# Antibody substitutions against a ribonuclease P protein

The target is the ribonuclease P protein component from Actinomycetota: MKTGSKTSGQATVLYLQRDESLTHARFGFIVSKAVAGAIGRNLIKRRLRAIAKEILENHPKGFNAVIRAMPEAKGFEWNRLHQEVLSNVNAALNK

Starting antibody Fv, with heavy (HC) and light (LC) chains each numbered sequentially: VH: EVKLLESGPGLVQPSQTLSLTCTVSGFSLTDYPVSWVRQPPGKGLEWIAAILTETSAAYNSALKSRLSINRDTSKSQVFLKMNSLQTEDTAIYFCTRIDDQGQLDYWGPGTMVTVSS VL: DIQMTQSPPSLSASLGDKVTITCQASQDISNYLAWYQQKPGKAPRQLIRYASELLLGTPSRFSGSGSGRDFSFSISNVASEDIASYYCLQYYSDFTFGAGTKLEIK

Every structure and binding effect described here is a computed prediction, not a measurement.

## Round 1: HC threonine 30 to glutamate, HC proline 33 to tryptophan, LC aspartate 94 to tyrosine

Do these substitutions make the binder stickier in the model?

Result: No, it is predicted to be far less sticky, so the starting design remains the baseline, the best so far. Originally, HC Thr30's backbone hydrogen-bonds to target Arg46, HC Pro33 grazes that residue, and LC Asp94 hydrogen-bonds to the backbone of target Ala38 and Ile39. The variant cannot be placed reliably, leaving the cause unclear.

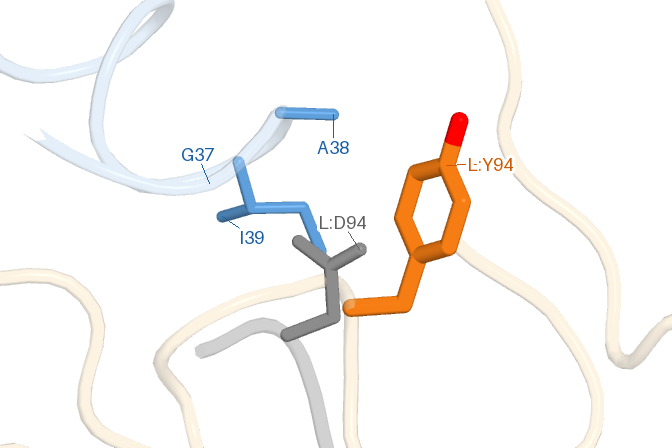
LC aspartate 94 to tyrosine beside target Gly37, Ala38 and Ile39, with the old side chain gray, the new one orange and the target blue. The close-ups each come from a single predicted structure, whose polar contacts are dashed; only those that persist from model to model count as bonds in the text.

## Round 2: HC leucine 52 to glycine, HC glutamine 101 to valine, HC glycine 102 to glutamate

Is this variant predicted to bind more tightly than the baseline?

Result: Yes, it is, and it becomes the baseline. HC Gly102 hardly reaches the target, whereas glutamate forms a salt bridge with target Lys74 and hydrogen-bonds to the target's Gly40 backbone. The pose shifts, and HC Asp31 pairs with target Arg46. These charge pairs may outweigh losing HC Leu52's packing against target Ala38, Ile39 and Asn42. HC position 101 stays peripheral.

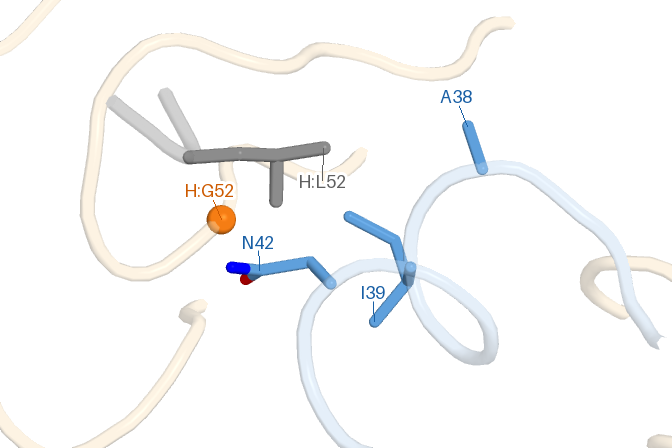
HC leucine 52 to glycine beside target Ala38, Ile39 and Asn42.

## Round 3: HC aspartate 31 to serine, LC aspartate 94 to serine

Is any binding benefit expected?

Result: None. The pair is a large predicted liability and is dropped. HC Ser31 trades the salt bridge to target Arg46 for a backbone hydrogen bond, and LC Ser94 loses the bond to target Ala38. Small, neutral serines seem poor replacements for these carboxylates, though either could be responsible.

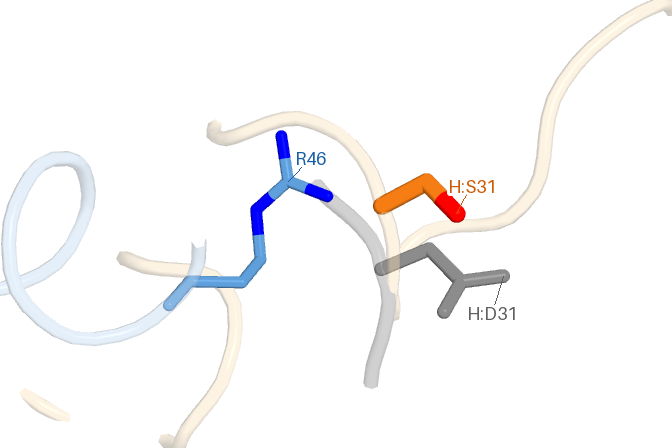
HC aspartate 31 to serine beside target Arg46.

## Round 4: LC tyrosine 91 to proline, LC tyrosine 92 to tryptophan

What is the computed binding verdict?

Result: Unfavorable, with much weaker predicted binding; the baseline stays. Both positions keep their backbone hydrogen bonds to target Lys74, and tryptophan adds packing there. HC Asp100 loses its bond to target Arg47, but the contacts do not readily explain so large a drop.

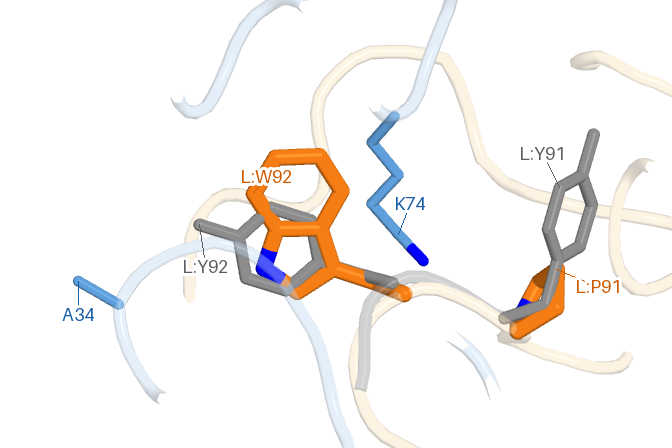
LC tyrosine 91 to proline and tyrosine 92 to tryptophan beside target Ala34 and Lys74.

## Round 5: HC threonine 53 to valine, LC aspartate 94 to asparagine

Should you expect binding to stay intact or change?

Result: Expect a large change for the worse; neither is kept. HC Val53 exchanges a side-chain hydrogen bond to target Asn42 for packing on target Asn42, Leu43 and Arg46. LC Asn94 loses the bond to target Ala38, suggesting that aspartate's shape without its charge is insufficient.

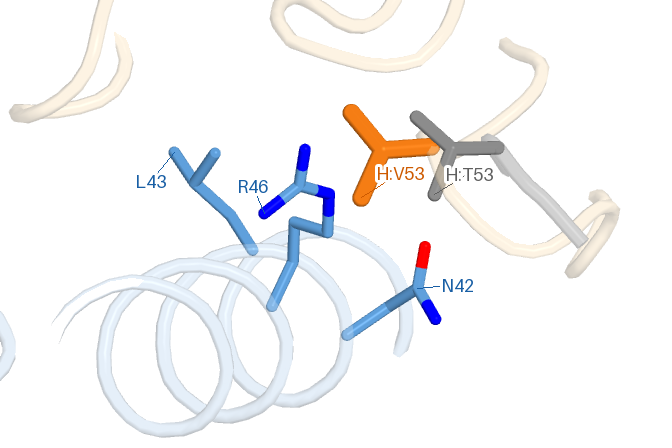
HC threonine 53 to valine beside target Asn42, Leu43 and Arg46.

## Round 6: HC threonine 53 to serine, LC tyrosine 32 to histidine, LC tyrosine 50 to valine

Does this trio increase predicted stickiness?

Result: No, the model is far less sticky, and the baseline holds. HC Ser53 preserves both bonds to target Asn42. LC His32 still rests on target Lys74 but loses Gly75, which LC Val50 no longer brushes either. Smaller side chains may cover this patch poorly. HC Glu102 and LC Asp94 also lose their bonds to the target backbone.

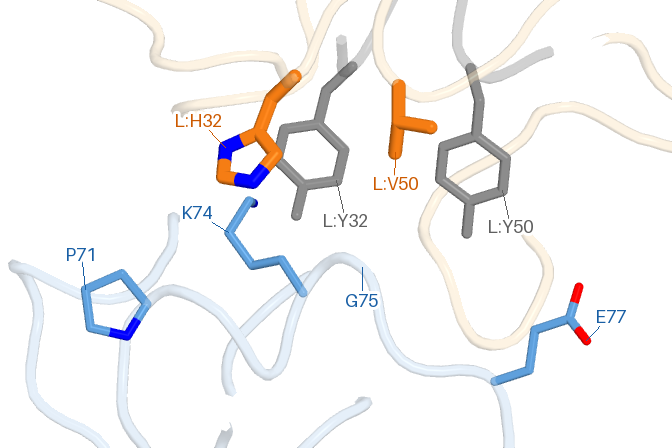
LC tyrosine 32 to histidine and tyrosine 50 to valine beside target Pro71, Lys74, Gly75 and Glu77.

## Round 7: HC alanine 58 to valine, HC glutamate 102 to valine, LC serine 93 to asparagine

Is modelled binding tighter than the baseline's?

Result: No; it is far weaker, and the variant is discarded. HC Val58 gains packing on target Ile39, while LC position 93 still only skims target Gly37. The likeliest cost is HC Val102, whose hydrocarbon side chain can neither pair with target Lys74 nor hydrogen-bond to Gly40.

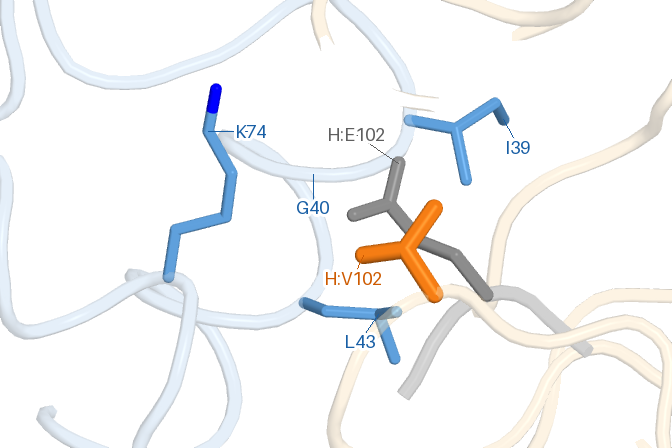
HC glutamate 102 to valine beside target Ile39, Gly40, Leu43 and Lys74.

## Round 8: HC alanine 50 to valine, LC tyrosine 91 to aspartate

Does the model show any binding benefit?

Result: None. It predicts a heavy penalty, so the baseline stands. HC position 50 still contacts target Ile39, and LC position 91 keeps its backbone bond to target Lys74 without gaining a salt bridge. HC Ile98 loses its contact with target Ile39 and LC Asp94 its bond to Ala38, perhaps because valine crowds the pocket.

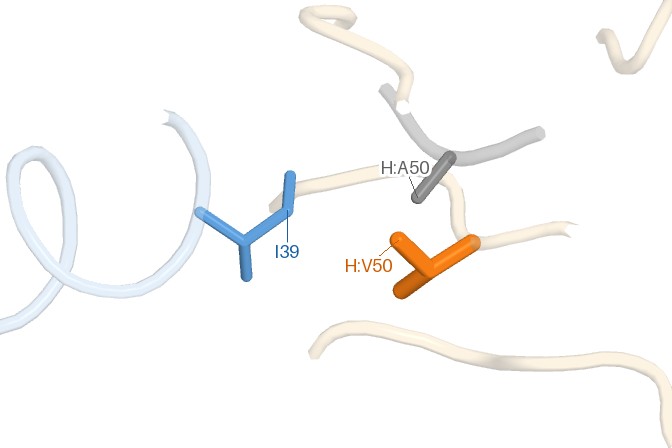
HC alanine 50 to valine beside target Ile39.

## Round 9: HC proline 33 to leucine, LC tyrosine 32 to phenylalanine

What is the predicted verdict on binding?

Result: Indifferent, with no real change predicted; the baseline is retained. HC Leu33 adds target Asn42 to proline's contacts with Ile39 and Leu43. LC Phe32 keeps its ring against target Lys74 and Gly75 but lacks the hydroxyl that bonded to Gly75. HC Asp31's salt bridge also disappears, so gains and losses may cancel.

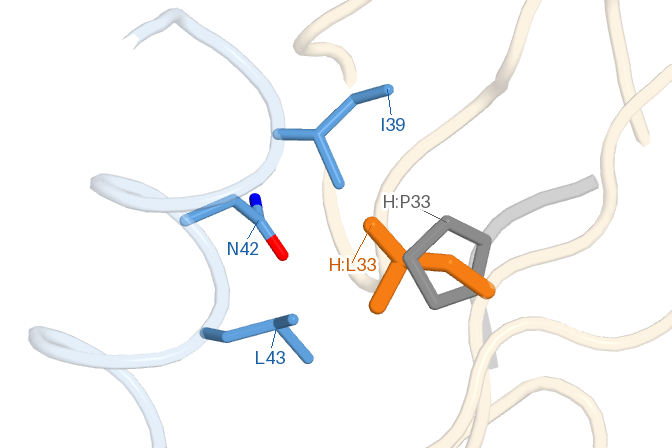
HC proline 33 to leucine beside target Ile39, Asn42 and Leu43.

## Round 10: HC aspartate 99 to valine, LC arginine 49 to lysine, LC tyrosine 50 to valine

Should these substitutions leave modelled binding intact or change it?

Result: They change the prediction greatly for the worse and are dropped. In the baseline, framework residue LC Arg49 forms a salt bridge with target Glu77, while HC Asp99 and LC Tyr50 graze target Leu43 and Gly75, respectively. Lysine conserves the charge, but no dependable pose emerges to explain the loss.

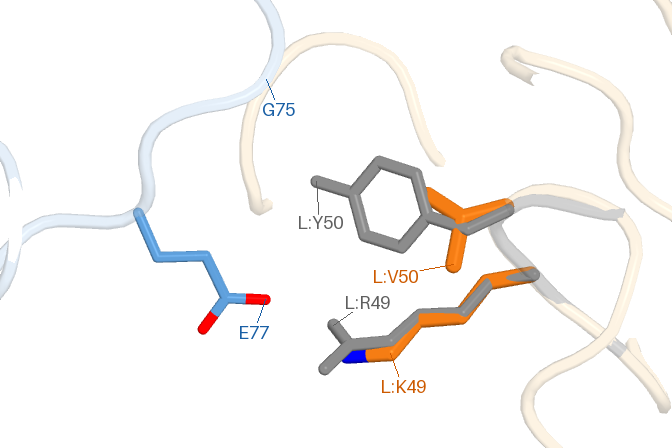
LC arginine 49 to lysine and tyrosine 50 to valine, overlaid on the baseline pose beside target Gly75 and Glu77.

## Round 11: HC proline 33 to leucine, HC threonine 53 to serine, HC glutamate 102 to arginine

Is this binder expected to be stickier?

Result: No, far less sticky by prediction; the baseline remains. HC Leu33 again adds contact with target Asn42, while HC Ser53 loses its bonds there. HC Arg102 reaches the backbone of target Lys74 but replaces a salt bridge with neighboring positive charges, a plausible source of the penalty.

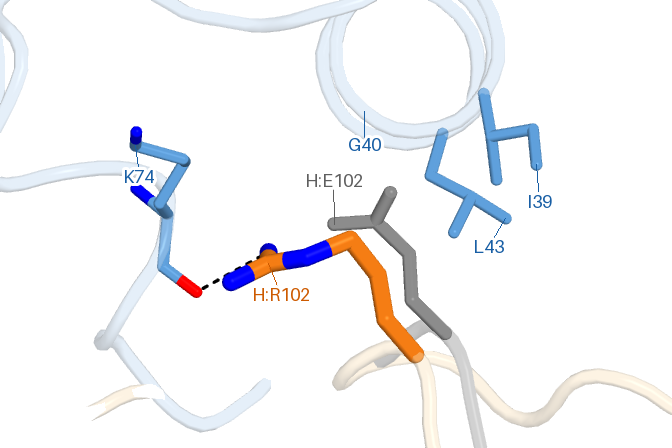
HC glutamate 102 to arginine beside target Ile39, Gly40, Leu43 and Lys74.

## Round 12: HC valine 101 to glutamine, LC tyrosine 32 to phenylalanine

Does this variant bind more tightly than the baseline in the model?

Result: Yes, predicted binding is tighter, making this the new baseline. Valine skims target Arg47 and Glu77; the longer, polar HC Gln101 also brushes target Lys74, Gly75 and Phe76. LC Phe32 retains the ring's packing without the hydrogen bond. These modest contact changes do not clearly explain the gain.

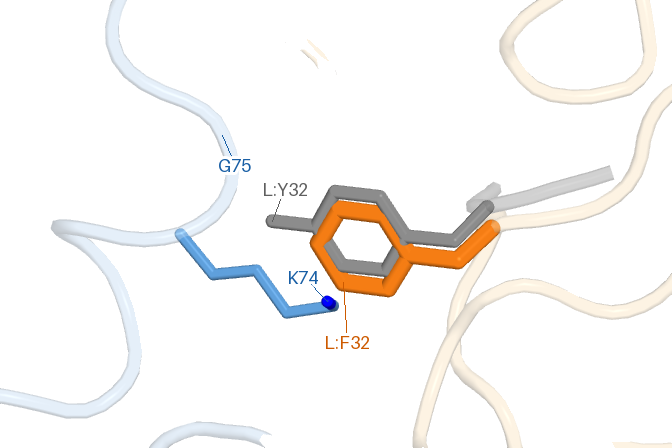
LC tyrosine 32 to phenylalanine beside target Lys74 and Gly75.

## Round 13: HC isoleucine 51 to valine, LC tyrosine 92 to arginine, LC aspartate 94 to tryptophan

Is there any predicted binding benefit?

Result: None. The set is a major predicted liability and is not kept. In the baseline, HC Ile51 grazes target Ile39, LC Tyr92 bonds to target Lys74, and LC Asp94 to target Ala38. The variant's pose is uncertain, so charge repulsion from arginine and crowding by tryptophan are only guesses.

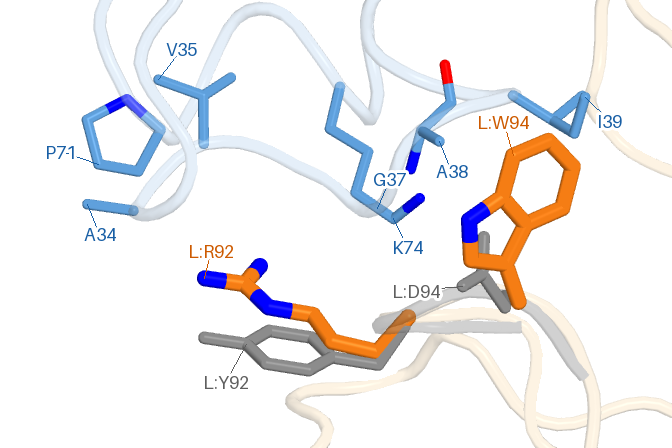
LC tyrosine 92 to arginine and aspartate 94 to tryptophan, overlaid on the baseline pose near target Ala38, Ile39 and Lys74.

## Round 14: HC proline 33 to leucine, HC glycine 52 to leucine, HC threonine 53 to serine

What binding verdict does the model give?

Result: Favorable, with stronger predicted binding; all three enter the baseline. HC Leu52 restores the packing on target Ala38, Ile39 and Asn42 that glycine lacks, and HC Trp47 and Ala58 also meet target Ile39. HC Leu33 keeps Leu43 of proline's two target contacts, while HC Ser53 lets go of target Asn42. Better hydrophobic burial apparently outweighs lost salt bridges to target Arg46 and Arg49.

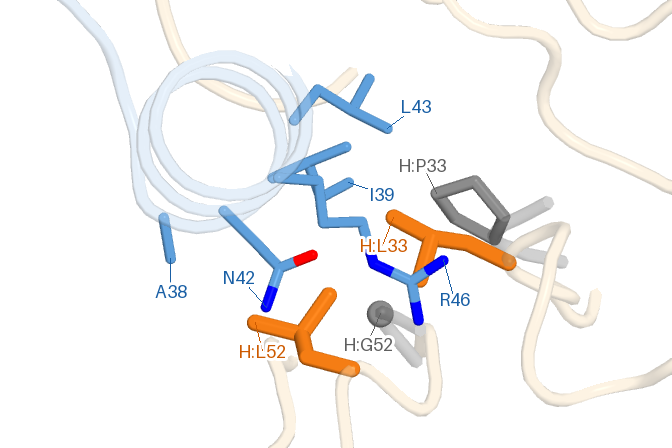
HC proline 33 to leucine and glycine 52 to leucine beside target Ala38, Ile39, Asn42, Leu43 and Arg46.

## Round 15: HC tyrosine 32 to leucine, HC isoleucine 98 to leucine, LC aspartate 94 to lysine

Should you expect binding to hold steady or change?

Result: Expect it to worsen sharply; the baseline stays. HC position 32 remains marginal to target Arg46, but HC Leu98 loosens its contact with target Ile39. LC Lys94, unable to accept hydrogen bonds through its side chain, loses those to target Ala38 and Ile39. HC Trp47 and Ala50 also release target Ile39, suggesting a disrupted pocket.

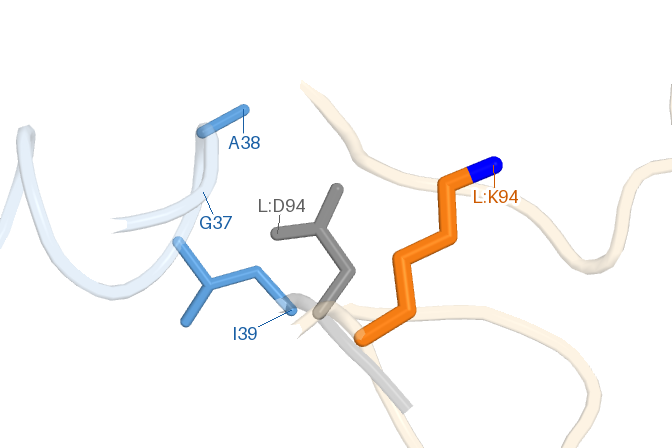
LC aspartate 94 to lysine beside target Gly37, Ala38 and Ile39.

## Round 16: LC tyrosine 50 to proline, LC serine 93 to asparagine, LC aspartate 94 to tyrosine

Do these substitutions make the modelled binder stickier?

Result: No, it is predicted to be much less sticky and is set aside. LC Pro50 loses a faint contact with target Gly75, and LC position 93 remains marginal. LC Tyr94 lies against target Ala38 and Ile39 without aspartate's hydrogen bonds, suggesting packing cannot replace them. The pose shifts, and HC Trp47 and Ala50 leave target Ile39.

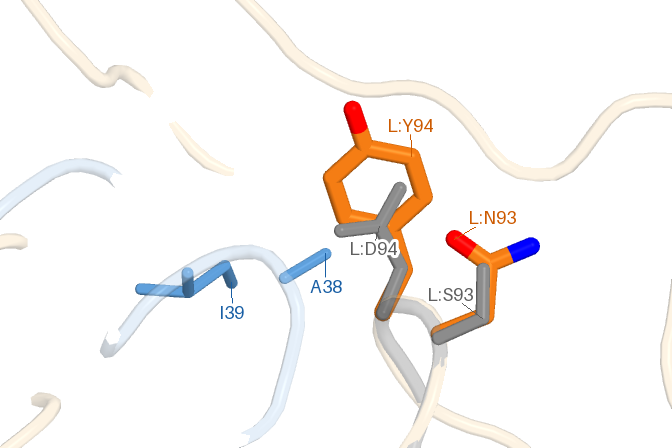
LC aspartate 94 to tyrosine and serine 93 to asparagine beside target Ala38 and Ile39, with the old binder overlaid on the new pose.

## What this target wants from a binder

The best design comes from round 14: VH: EVKLLESGPGLVQPSQTLSLTCTVSGFSLTDYLVSWVRQPPGKGLEWIAAILSETSAAYNSALKSRLSINRDTSKSQVFLKMNSLQTEDTAIYFCTRIDDQEQLDYWGPGTMVTVSS VL: DIQMTQSPPSLSASLGDKVTITCQASQDISNFLAWYQQKPGKAPRQLIRYASELLLGTPSRFSGSGSGRDFSFSISNVASEDIASYYCLQYYSDFTFGAGTKLEIK

It has a confidently modelled interface and far better predicted binding than the start, from which it differs by HC Leu33, HC Ser53, HC Glu102 and LC Phe32.

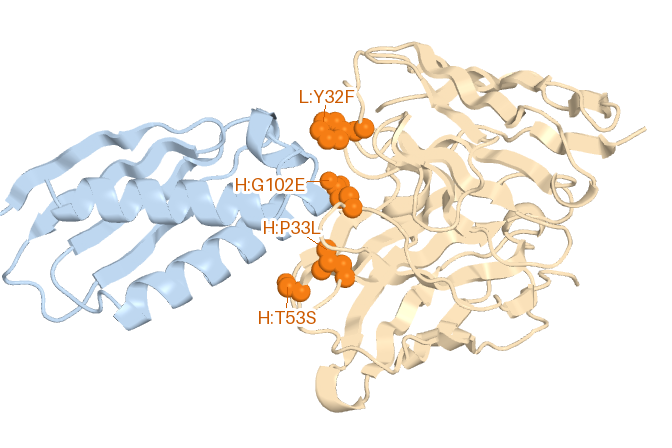
The final complex, with the target pale blue, the binder pale orange and side chains differing from the start as orange spheres.

The predictions favor a hydrophobic pocket around target Ile39, built from HC Trp47, Ala50, Leu52, Ala58 and Ile98 and LC Phe95, with HC Leu33 against target Leu43. They also favor two acidic anchors: LC Asp94 for the backbone of target Ala38 and Ile39, and HC Glu102 for target Lys74. LC Phe32 supplies a ring against target Lys74 and Gly75, HC Gln101 bonds to the target's Phe76 backbone, and LC Arg49 pairs with target Glu77. Backbone hydrogen bonds link HC Thr30 and Asp31 to target Arg46, and LC Tyr91 and Tyr92 to target Lys74.

The predictions argue against replacing either acidic anchor, reshaping the pocket at HC positions 50 and 98, or swapping the tyrosines at LC positions 50, 91 and 92. Because substitutions always come in groups, each preference for a single position is an inference.